Editing a minibinder against an SCP2 domain-containing protein

The target was a bacterial SCP2 domain-containing protein.

Target sequence: MTSIFNKKKDKIISKALQLVANILINDYGKLVEFVVNSKDKTIFLKVLLKGEKEALKINFLNYSIVTECQNTYFQFDSIKTSREWINVFCNKKLPDILKKNKIQIPGYIAAPINSIL

Starting binder: DFYEKYLRKFEKLRKEAKEKAKKAEKKLAKNGGKSKKEEKKLLKYEAVIPLLDLAKGVFLFLKKNGRLSRELQEKIFEEVKKVMSDIDDEDD

The two are predicted to dock like this:
């Protein structure tokens, strides 16, 4: 596929994932921006948490979708955020359960997410 | 109830998108892969299918957790339609 075709596909996928993620996090905040770059395997989020005036920027680097023991995970090499204390915690003091840099995808949406990421 | 109604609506829209993607794919094959019009259609309808599958998955999740009100069902469906419309209109 050409780079223009992949950019168009990424834009459409980003809109779909932004819609779904916003519904799922509605109690906690509003997802202002969701950008997938399938060539670089990065996902950028901008979320305005309830009670805060500045949006939190999150960038997942080198993501992949992996299946382990019938569970589907969003896996990534690293995370960078606009909150430096989160960056420090993610790099040095995460518990063992967060150490693998992966988030379990709910089974109801795992198949479509795997098909597009 | 509204839940079953919306699931049937999602399934109908998904079937329509799948058929349109299949038609675009066949037309593209006839043109040796050289039609920008059919490439755009294929991209749009292939993206709509997972959007609808995601929406259905969210409905099932929220319903199972007792968090799927009638108002939320209407909002989700309207937002899905809005995204689908944006996908159709982006190539003007």
């Amino acid at each position: 596929m050409t780079s223009i075709f992949n950019k168009k596909k990424d834009k459409i996928i980003s809109k779909a994932l932004q819609l779904v993620a916003n519904i799922l996090i509605n109690d906690y905040g509003k997802l202002v921006e969701f950008v997938v770059n399938s060539k670089d395997k990065t996902i950028f989020l901008k979320v305005l948490l309830k009670g805060e005036k500045e949006a939190l920027k999150i960038n997942f680097l080198n993501y992949s979708i992996v299946t382990e023991c019938q569970n589907t995970y969003f896996q990534f090499d690293s995370i960078k955020t606009s909150r430096e204390w989160i960056n420090v915690f993610c790099n040095k003091k995460l518990p063992d359960i967060l150490k693998k840099n992966k988030i379990q995808i709910p089974g109801y949406i795992a198949a479509p997410i795997n098909s597009i990421l | 109830d509204f839940y079953e109604k919306y699931l049937r609506k999602f399934e109908k829209l998904r079937k329509e998108a799948k058929e349109k993607a299949k038609k675009a794919e066949k037309k593209l094959a006839k043109n040796g892969g050289k039609s920008k019009k059919e490439e755009k259609k294929l991209l749009k309808y292939e993206a709509v299918i997972p959007l609808l599958d995601l929406a259905k998955g969210v409905f099932l999740f929220l319903k199972k957790n007792g968090r799927l009100s009638r108002e939320l069902q209407e909002k989700i469906f309207e937002e899905v339609k809005k995204v689908m419309s944006d996908i159709d209109d982006e190539d003007d």

Binding was never measured, and every structure and outcome described here is a computed prediction.

The first variant, P50E with D86M, was inferior by the score to the starting design, which remained the reference. In binder helix 2, Glu50 kept the proline's contact with target Ile116 and added a hydrogen bond to Ser115. In helix 3, Met86 settled against target Lys15, which the aspartate had only grazed. However, binder Leu54 lost target Ile109, a hydrophobic contact that may have mattered more than these gains.

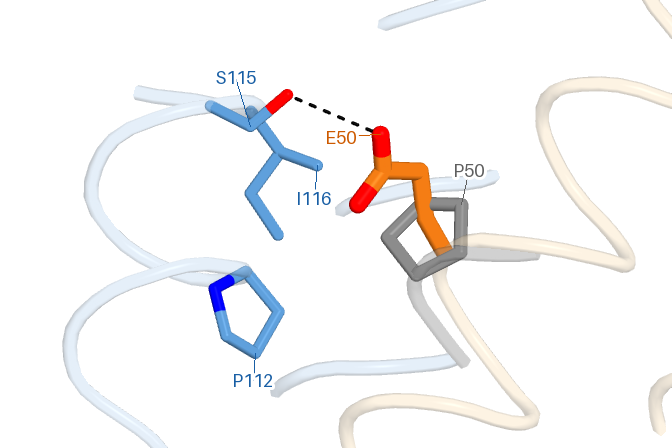
P50E beside target Pro112, Ser115 and Ile116, with the old side chain gray, the new one orange and target residues blue. These views use one predicted model apiece and draw its polar contacts as dashes; the text counts only contacts that most of the models share.

L54V, R67N and E79W together scored as far inferior, with no reliable placement on the target. In the reference, binder Leu54 lay among target Val20, Ile109, Pro112 and Ile113, loop residue Arg67 formed a salt bridge with target Asp27, and Glu79 rested on target Leu19. Shortening the leucine and removing the positive charge were both plausible costs.

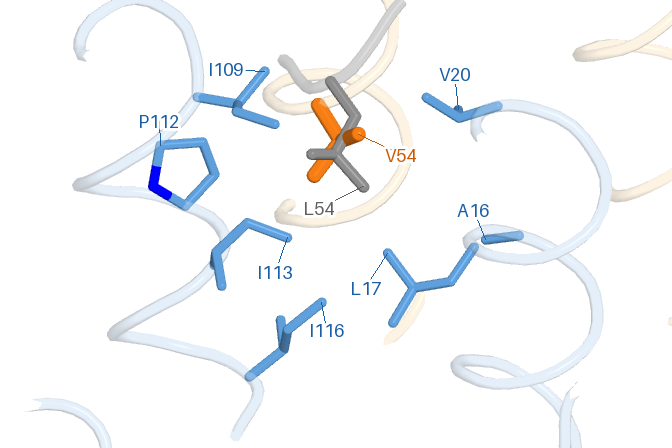
L54V among target Val20, Ile109, Pro112 and Ile113.

Pairing L51D with D91I also gave a far inferior variant and an uncertain pose. Binder Leu51, in helix 2, had covered target Ala16, while Asp91 in the tail had paired with target Lys8. Burying a carboxylate against a nonpolar surface is usually expensive, and isoleucine cannot form a salt bridge, so either edit could have hurt.

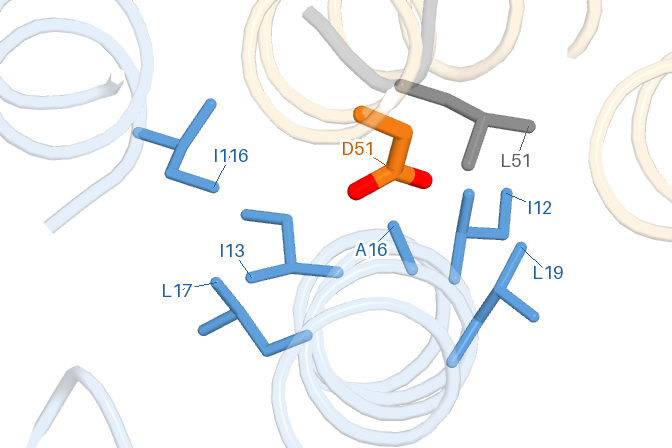
L51D laid onto the earlier pose, near target Ile12, Ala16 and Leu19.

The variant carrying L43Y, V83E and D91E was inferior by the score. Binder Leu43, in helix 2, had reached target Phe5, Lys8, Lys9 and Ile12, but tyrosine retained only Phe5 and Lys8. Glu91 failed to keep the salt bridge to target Lys8, and binder Leu54 again lost target Ile109. New packing by binder Glu83 on target Lys15 and binder Glu39 on target Phe5 apparently did not compensate.

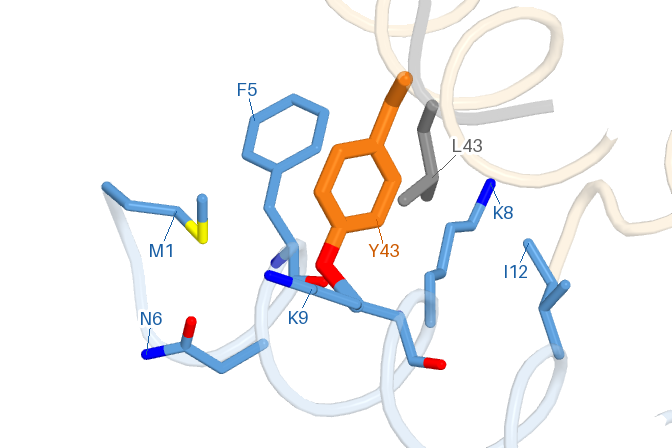
L43Y beside target Phe5, Lys8, Lys9 and Ile12.

Next came E46K, V58A and L72F, a combination far superior by the score that became the reference. Binder position 46 made no lasting target contact with either side chain. In helix 2, Val58 had pressed against target Val20 and Ile23, which alanine only brushed. In helix 3, Phe72 reached target Ile23 and Asn26, where leucine had made no consistent contact. Binder Arg67 also gained a hydrogen bond to the backbone of target Leu24, and binder Val83 closed onto target Lys15. The smaller residue may have let the helices seat better while the ring extended the interface, although this variant could not separate those effects.

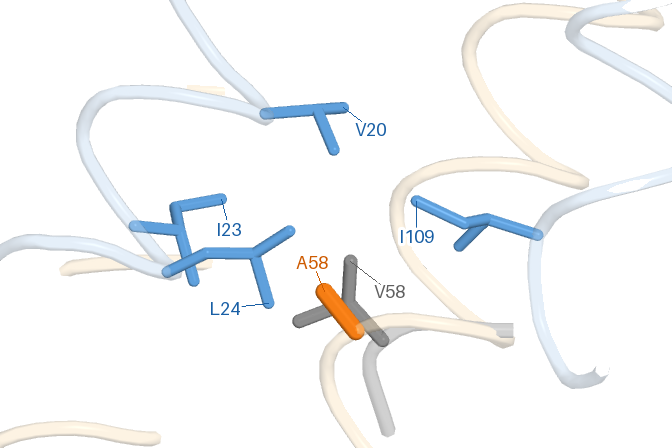
V58A facing target Val20, Ile23, Leu24 and Ile109.

A58I with R67Y was far inferior to this new reference. The binder shifted, placing Ile58 against target Ala16, Leu17, Val20 and Ile109. Tyr67 lay on target Ile23, without the arginine's salt bridge and backbone hydrogen bond, and binder Leu43 left target Phe5, Lys9 and Ile12. Added bulk and the loss of a polar anchor probably disturbed the alignment.

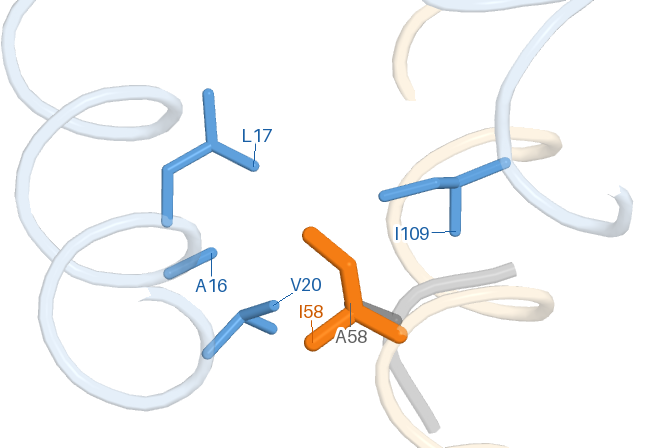
A58I near target Ala16, Leu17, Val20 and Ile109, with the old binder laid onto the new pose.

K64A and E79R left the score essentially level, and were not kept. In binder helix 2, Ala64 gave up most of the lysine's packing against target Tyr108. Arg79 lay on target Leu19 just as glutamate had, suggesting that this contact relied on the side chain's aliphatic stem more than its charge.

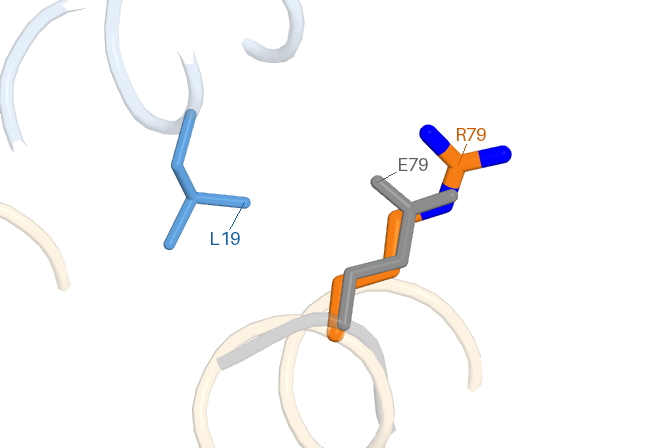
E79R beside target Leu19.

With L60D and V83I, the design was far inferior by the score. Binder Leu60, in helix 2, had lain against target Tyr108, and aspartate lost that contact, while Ile83 kept valine's target partners, Lys15 and Leu19. Despite gains around target Ile23 and Lys15, binder Phe61 lost target Pro106, and binder Leu43 lost target Lys9 and Ile12. A short, charged side chain beside the tyrosine ring seemed the likelier problem.

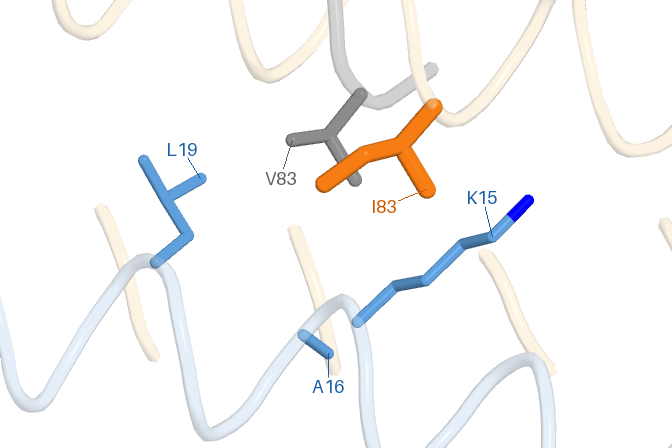
V83I beside target Lys15, Ala16 and Leu19.

L51I combined with R67L proved far inferior, and no dependable pose emerged. Leucine at binder position 67 could reproduce neither the salt bridge to target Asp27 nor the side-chain hydrogen bond to target Leu24. Isoleucine kept position 51 hydrophobic, though its branching may have suited target Ala16 less well.

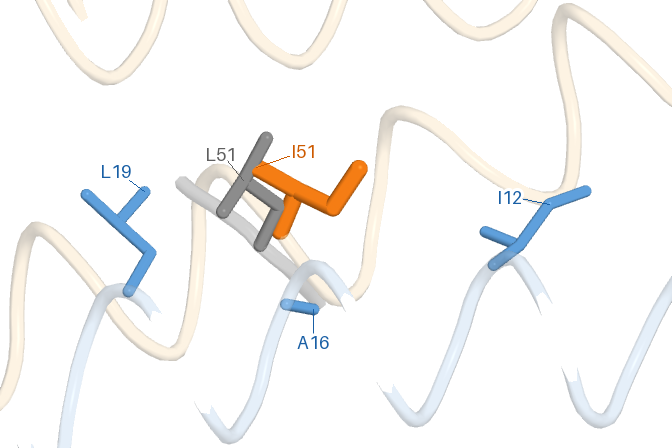
L51I near target Ile12, Ala16 and Leu19.

The score for K64G with I76V was likewise far inferior. Gly64 lost target Tyr108, whereas Val76 in helix 3 still touched target Ile23, now joined by binder Ala58 and Leu62. Since alanine had been tolerated at 64, the missing tyrosine contact was a weak explanation. Glycine may have destabilized helix 2, or valine may have filled its space less well.

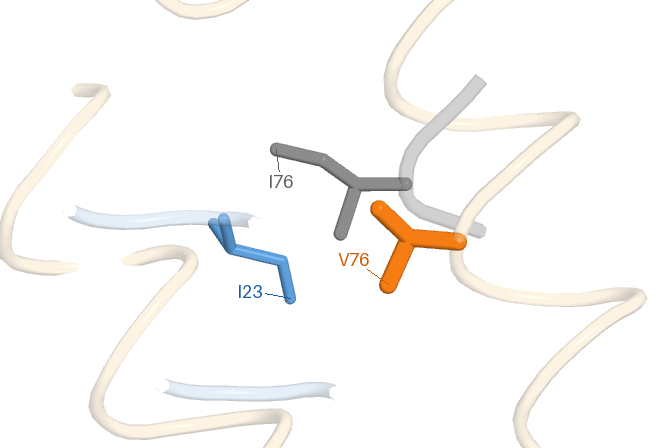
I76V beside target Ile23.

L43I, A47Q and D86G produced a far inferior variant. Ile43 held only target Phe5, which binder Glu39 also reached. Gln47 in helix 2 kept the alanine's contact with target Ile12 and added Lys9, while Gly86 lost a light touch on target Lys15. Crowding at 47 or a glycine within helix 3 could have contributed.

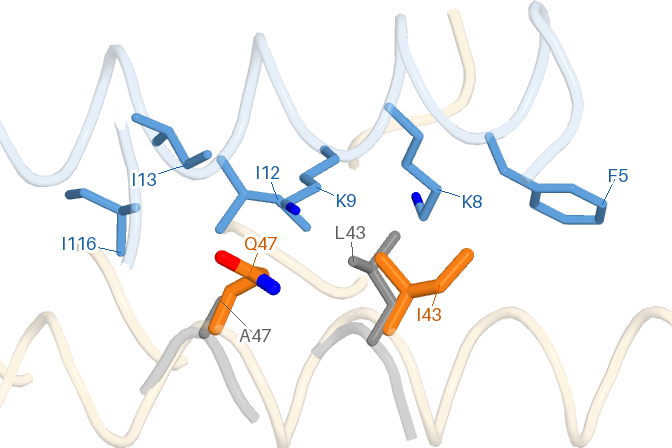
L43I and A47Q near target Phe5, Lys8, Lys9 and Ile12.

A variant with L54I, A58V and K64E ranked as far inferior by the score. Ile54 retained the leucine's partners, Val58 pressed on target Ile23, and Glu64 added a hydrogen bond to target Tyr108 while still lying against it. Yet binder Phe61 lost target Pro106, and Arg67 lost its bond to the target Leu24 backbone. That bond had appeared alongside Ala58, which suggested that valine held the binder slightly away.

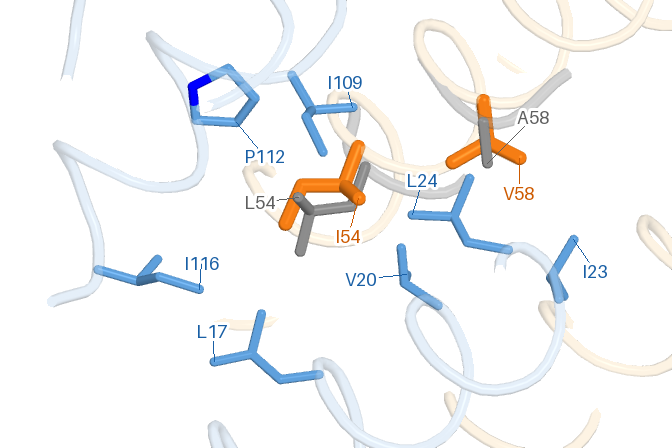
L54I and A58V among target Val20, Ile23, Ile109 and Pro112.

E79F plus I87Y was far inferior, and the binder could not be placed with confidence. In helix 3, Glu79 had rested on target Leu19 and Ile87 on target Ile12. The aromatic rings may have been too large for this face, but there were no trustworthy new contacts to show it.

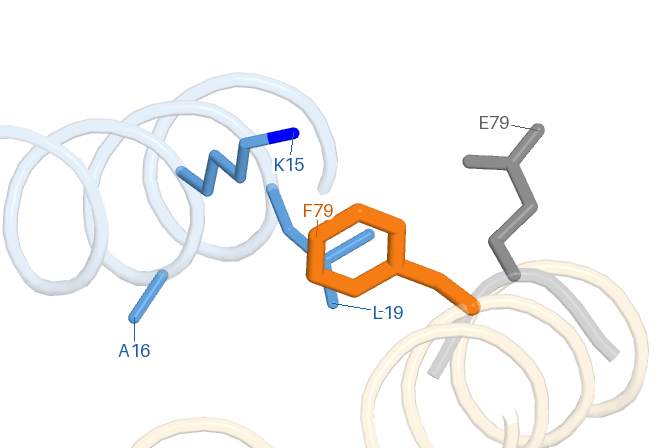
E79F laid onto the earlier pose, near target Lys15, Ala16 and Leu19.

Introducing L51A, F72L and E90D made the design far inferior by the score. Ala51 only skimmed target Ile12 and Ala16, and Leu72 lost the ring's contacts with target Ile23 and Asn26. Binder Leu43, Leu54 and Arg67 also let go of target Ile12, Val20 and Leu24, respectively. A salt bridge from Asp90 in the tail to target Lys8, with some rearranged packing, apparently could not replace the missing hydrophobic bulk.

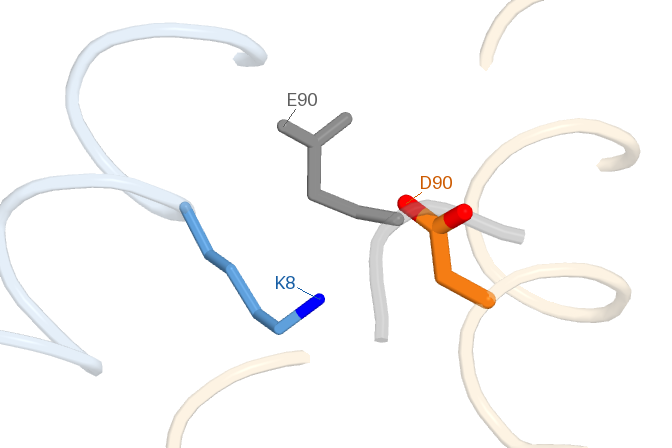
E90D near target Lys8, with the old binder laid onto the new pose.

When L54M accompanied the same F72L and E90D edits, the result was inferior to the reference, by a smaller margin. Met54 traded target Ile113 for Leu17, Leu72 touched only target Asn26, and Asp90 formed salt bridges with target Lys11 and Lys15. Binder Pro50, Leu51 and Ala58 gained packing, but Leu60 and Phe61 lost target Tyr108 and Pro106, respectively. Both variants were consistent with a preference for Phe72, without isolating it.

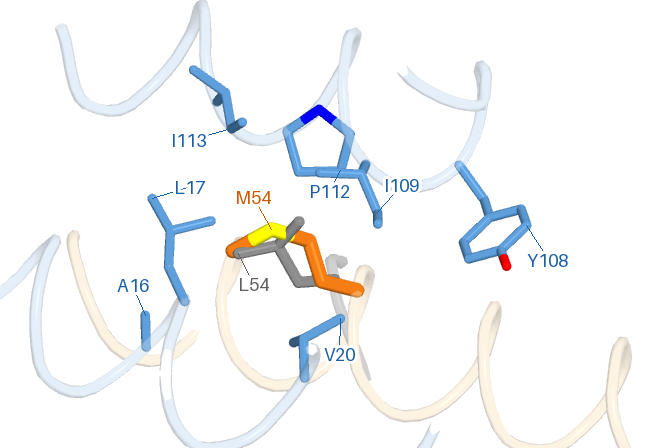
L54M among target Leu17, Val20, Ile109, Pro112 and Ile113.

L60M with E90V was superior by the score, and both edits passed into the reference. Met60 preserved the leucine's contact with target Tyr108, as suits a flexible, nonpolar side chain beside an aromatic ring. Glu90 had lacked a steady partner in the previous reference, whereas Val90 joined the binder residues around target Ile12. Extending that hydrophobic cluster was the more visible explanation, though methionine may also have helped.

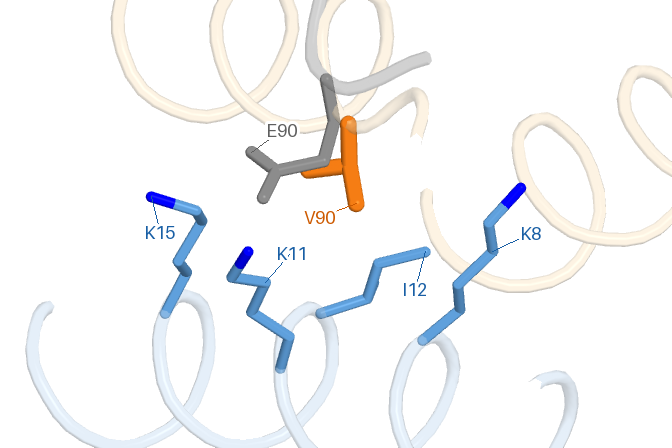
E90V near target Lys8, Lys11, Ile12 and Lys15.

L43I and D86E scored about even with the updated reference and were not carried forward. Ile43 kept target Phe5 but lost Lys8 and Ile12. Glu86 added a salt bridge to its packing on target Lys15, and binder Asp91 paired with target Lys8. Gains and losses may have cancelled, and the result hinted that L43I alone had not caused the large drop seen with A47Q and D86G.

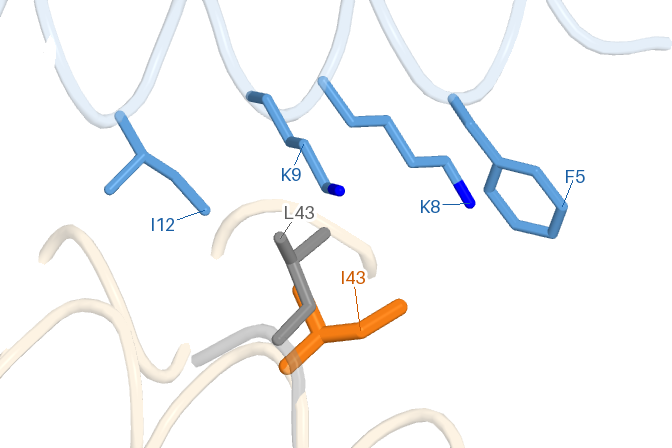
L43I beside target Phe5, Lys8, Lys9 and Ile12.

G57D together with I87L was far inferior by the score, leaving the pose unresolved. Binder Gly57, in helix 2, had lain just within reach of target Tyr108 and Ile109, so aspartate probably forced bulk and charge into a tight, nonpolar spot. Leucine at 87 was the milder change, but could have disturbed packing on target Ile12.

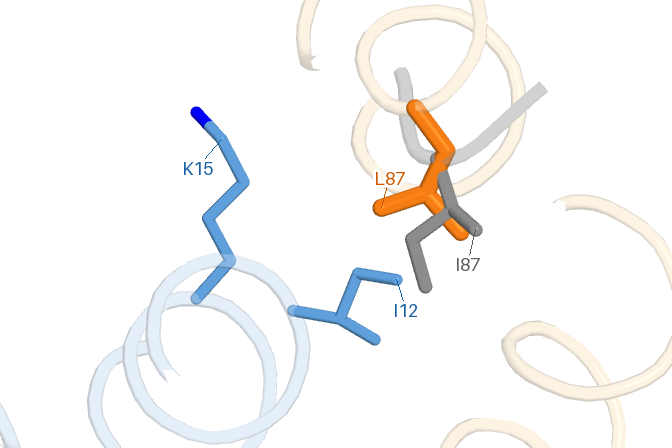
I87L near target Ile12 and Lys15.

The best design overall therefore carried E46K, V58A, L60M, L72F and E90V. It was far superior to the start by the score, and its interface was predicted with confidence.

Final binder: DFYEKYLRKFEKLRKEAKEKAKKAEKKLAKNGGKSKKEEKKLLKYKAVIPLLDLAKGAFMFLKKNGRLSREFQEKIFEEVKKVMSDIDDVDD

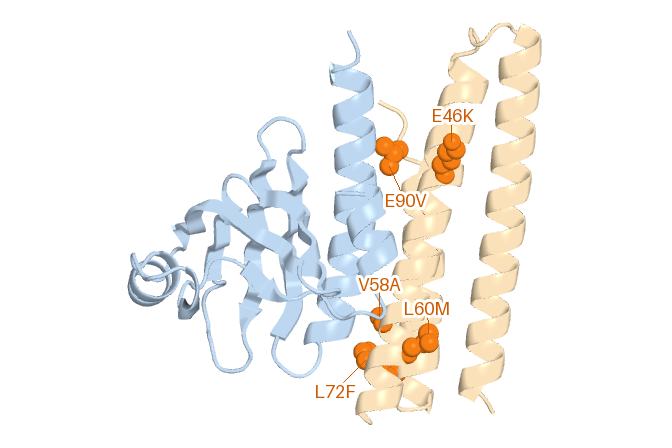
The whole final complex, with the target pale blue, the binder pale orange and side chains that differ from the start as orange spheres.

The predictions favored a continuous, mostly hydrophobic face across binder helices 2 and 3. Binder Leu43, Ala47, Ile87 and Val90 gathered around target Ile12, Leu51 covered target Ala16, and Leu54 fitted among target Val20, Ile109, Pro112 and Ile113. Binder Met60, Phe61 and Lys64 lay against target Tyr108, Val80 and Val83 met target Leu19, and Phe72 and Ile76 covered target Ile23. The main polar anchor appeared to be binder Arg67, engaging target Asp27 and the Leu24 backbone.

Because edits always came in groups, individual preferences remained inferences. The predictions leaned toward leucine at binder positions 51 and 54, very small residues at 57 and 58, a nonpolar side chain at 60, arginine at 67, an aromatic ring at 72 and a small hydrophobic residue at 90. They disfavored variants with aspartate on the nonpolar face, new glycines in the helices, or aromatic rings at both 79 and 87. Extra salt bridges to the target's lysines never yielded a superior design when hydrophobic packing was lost along the way.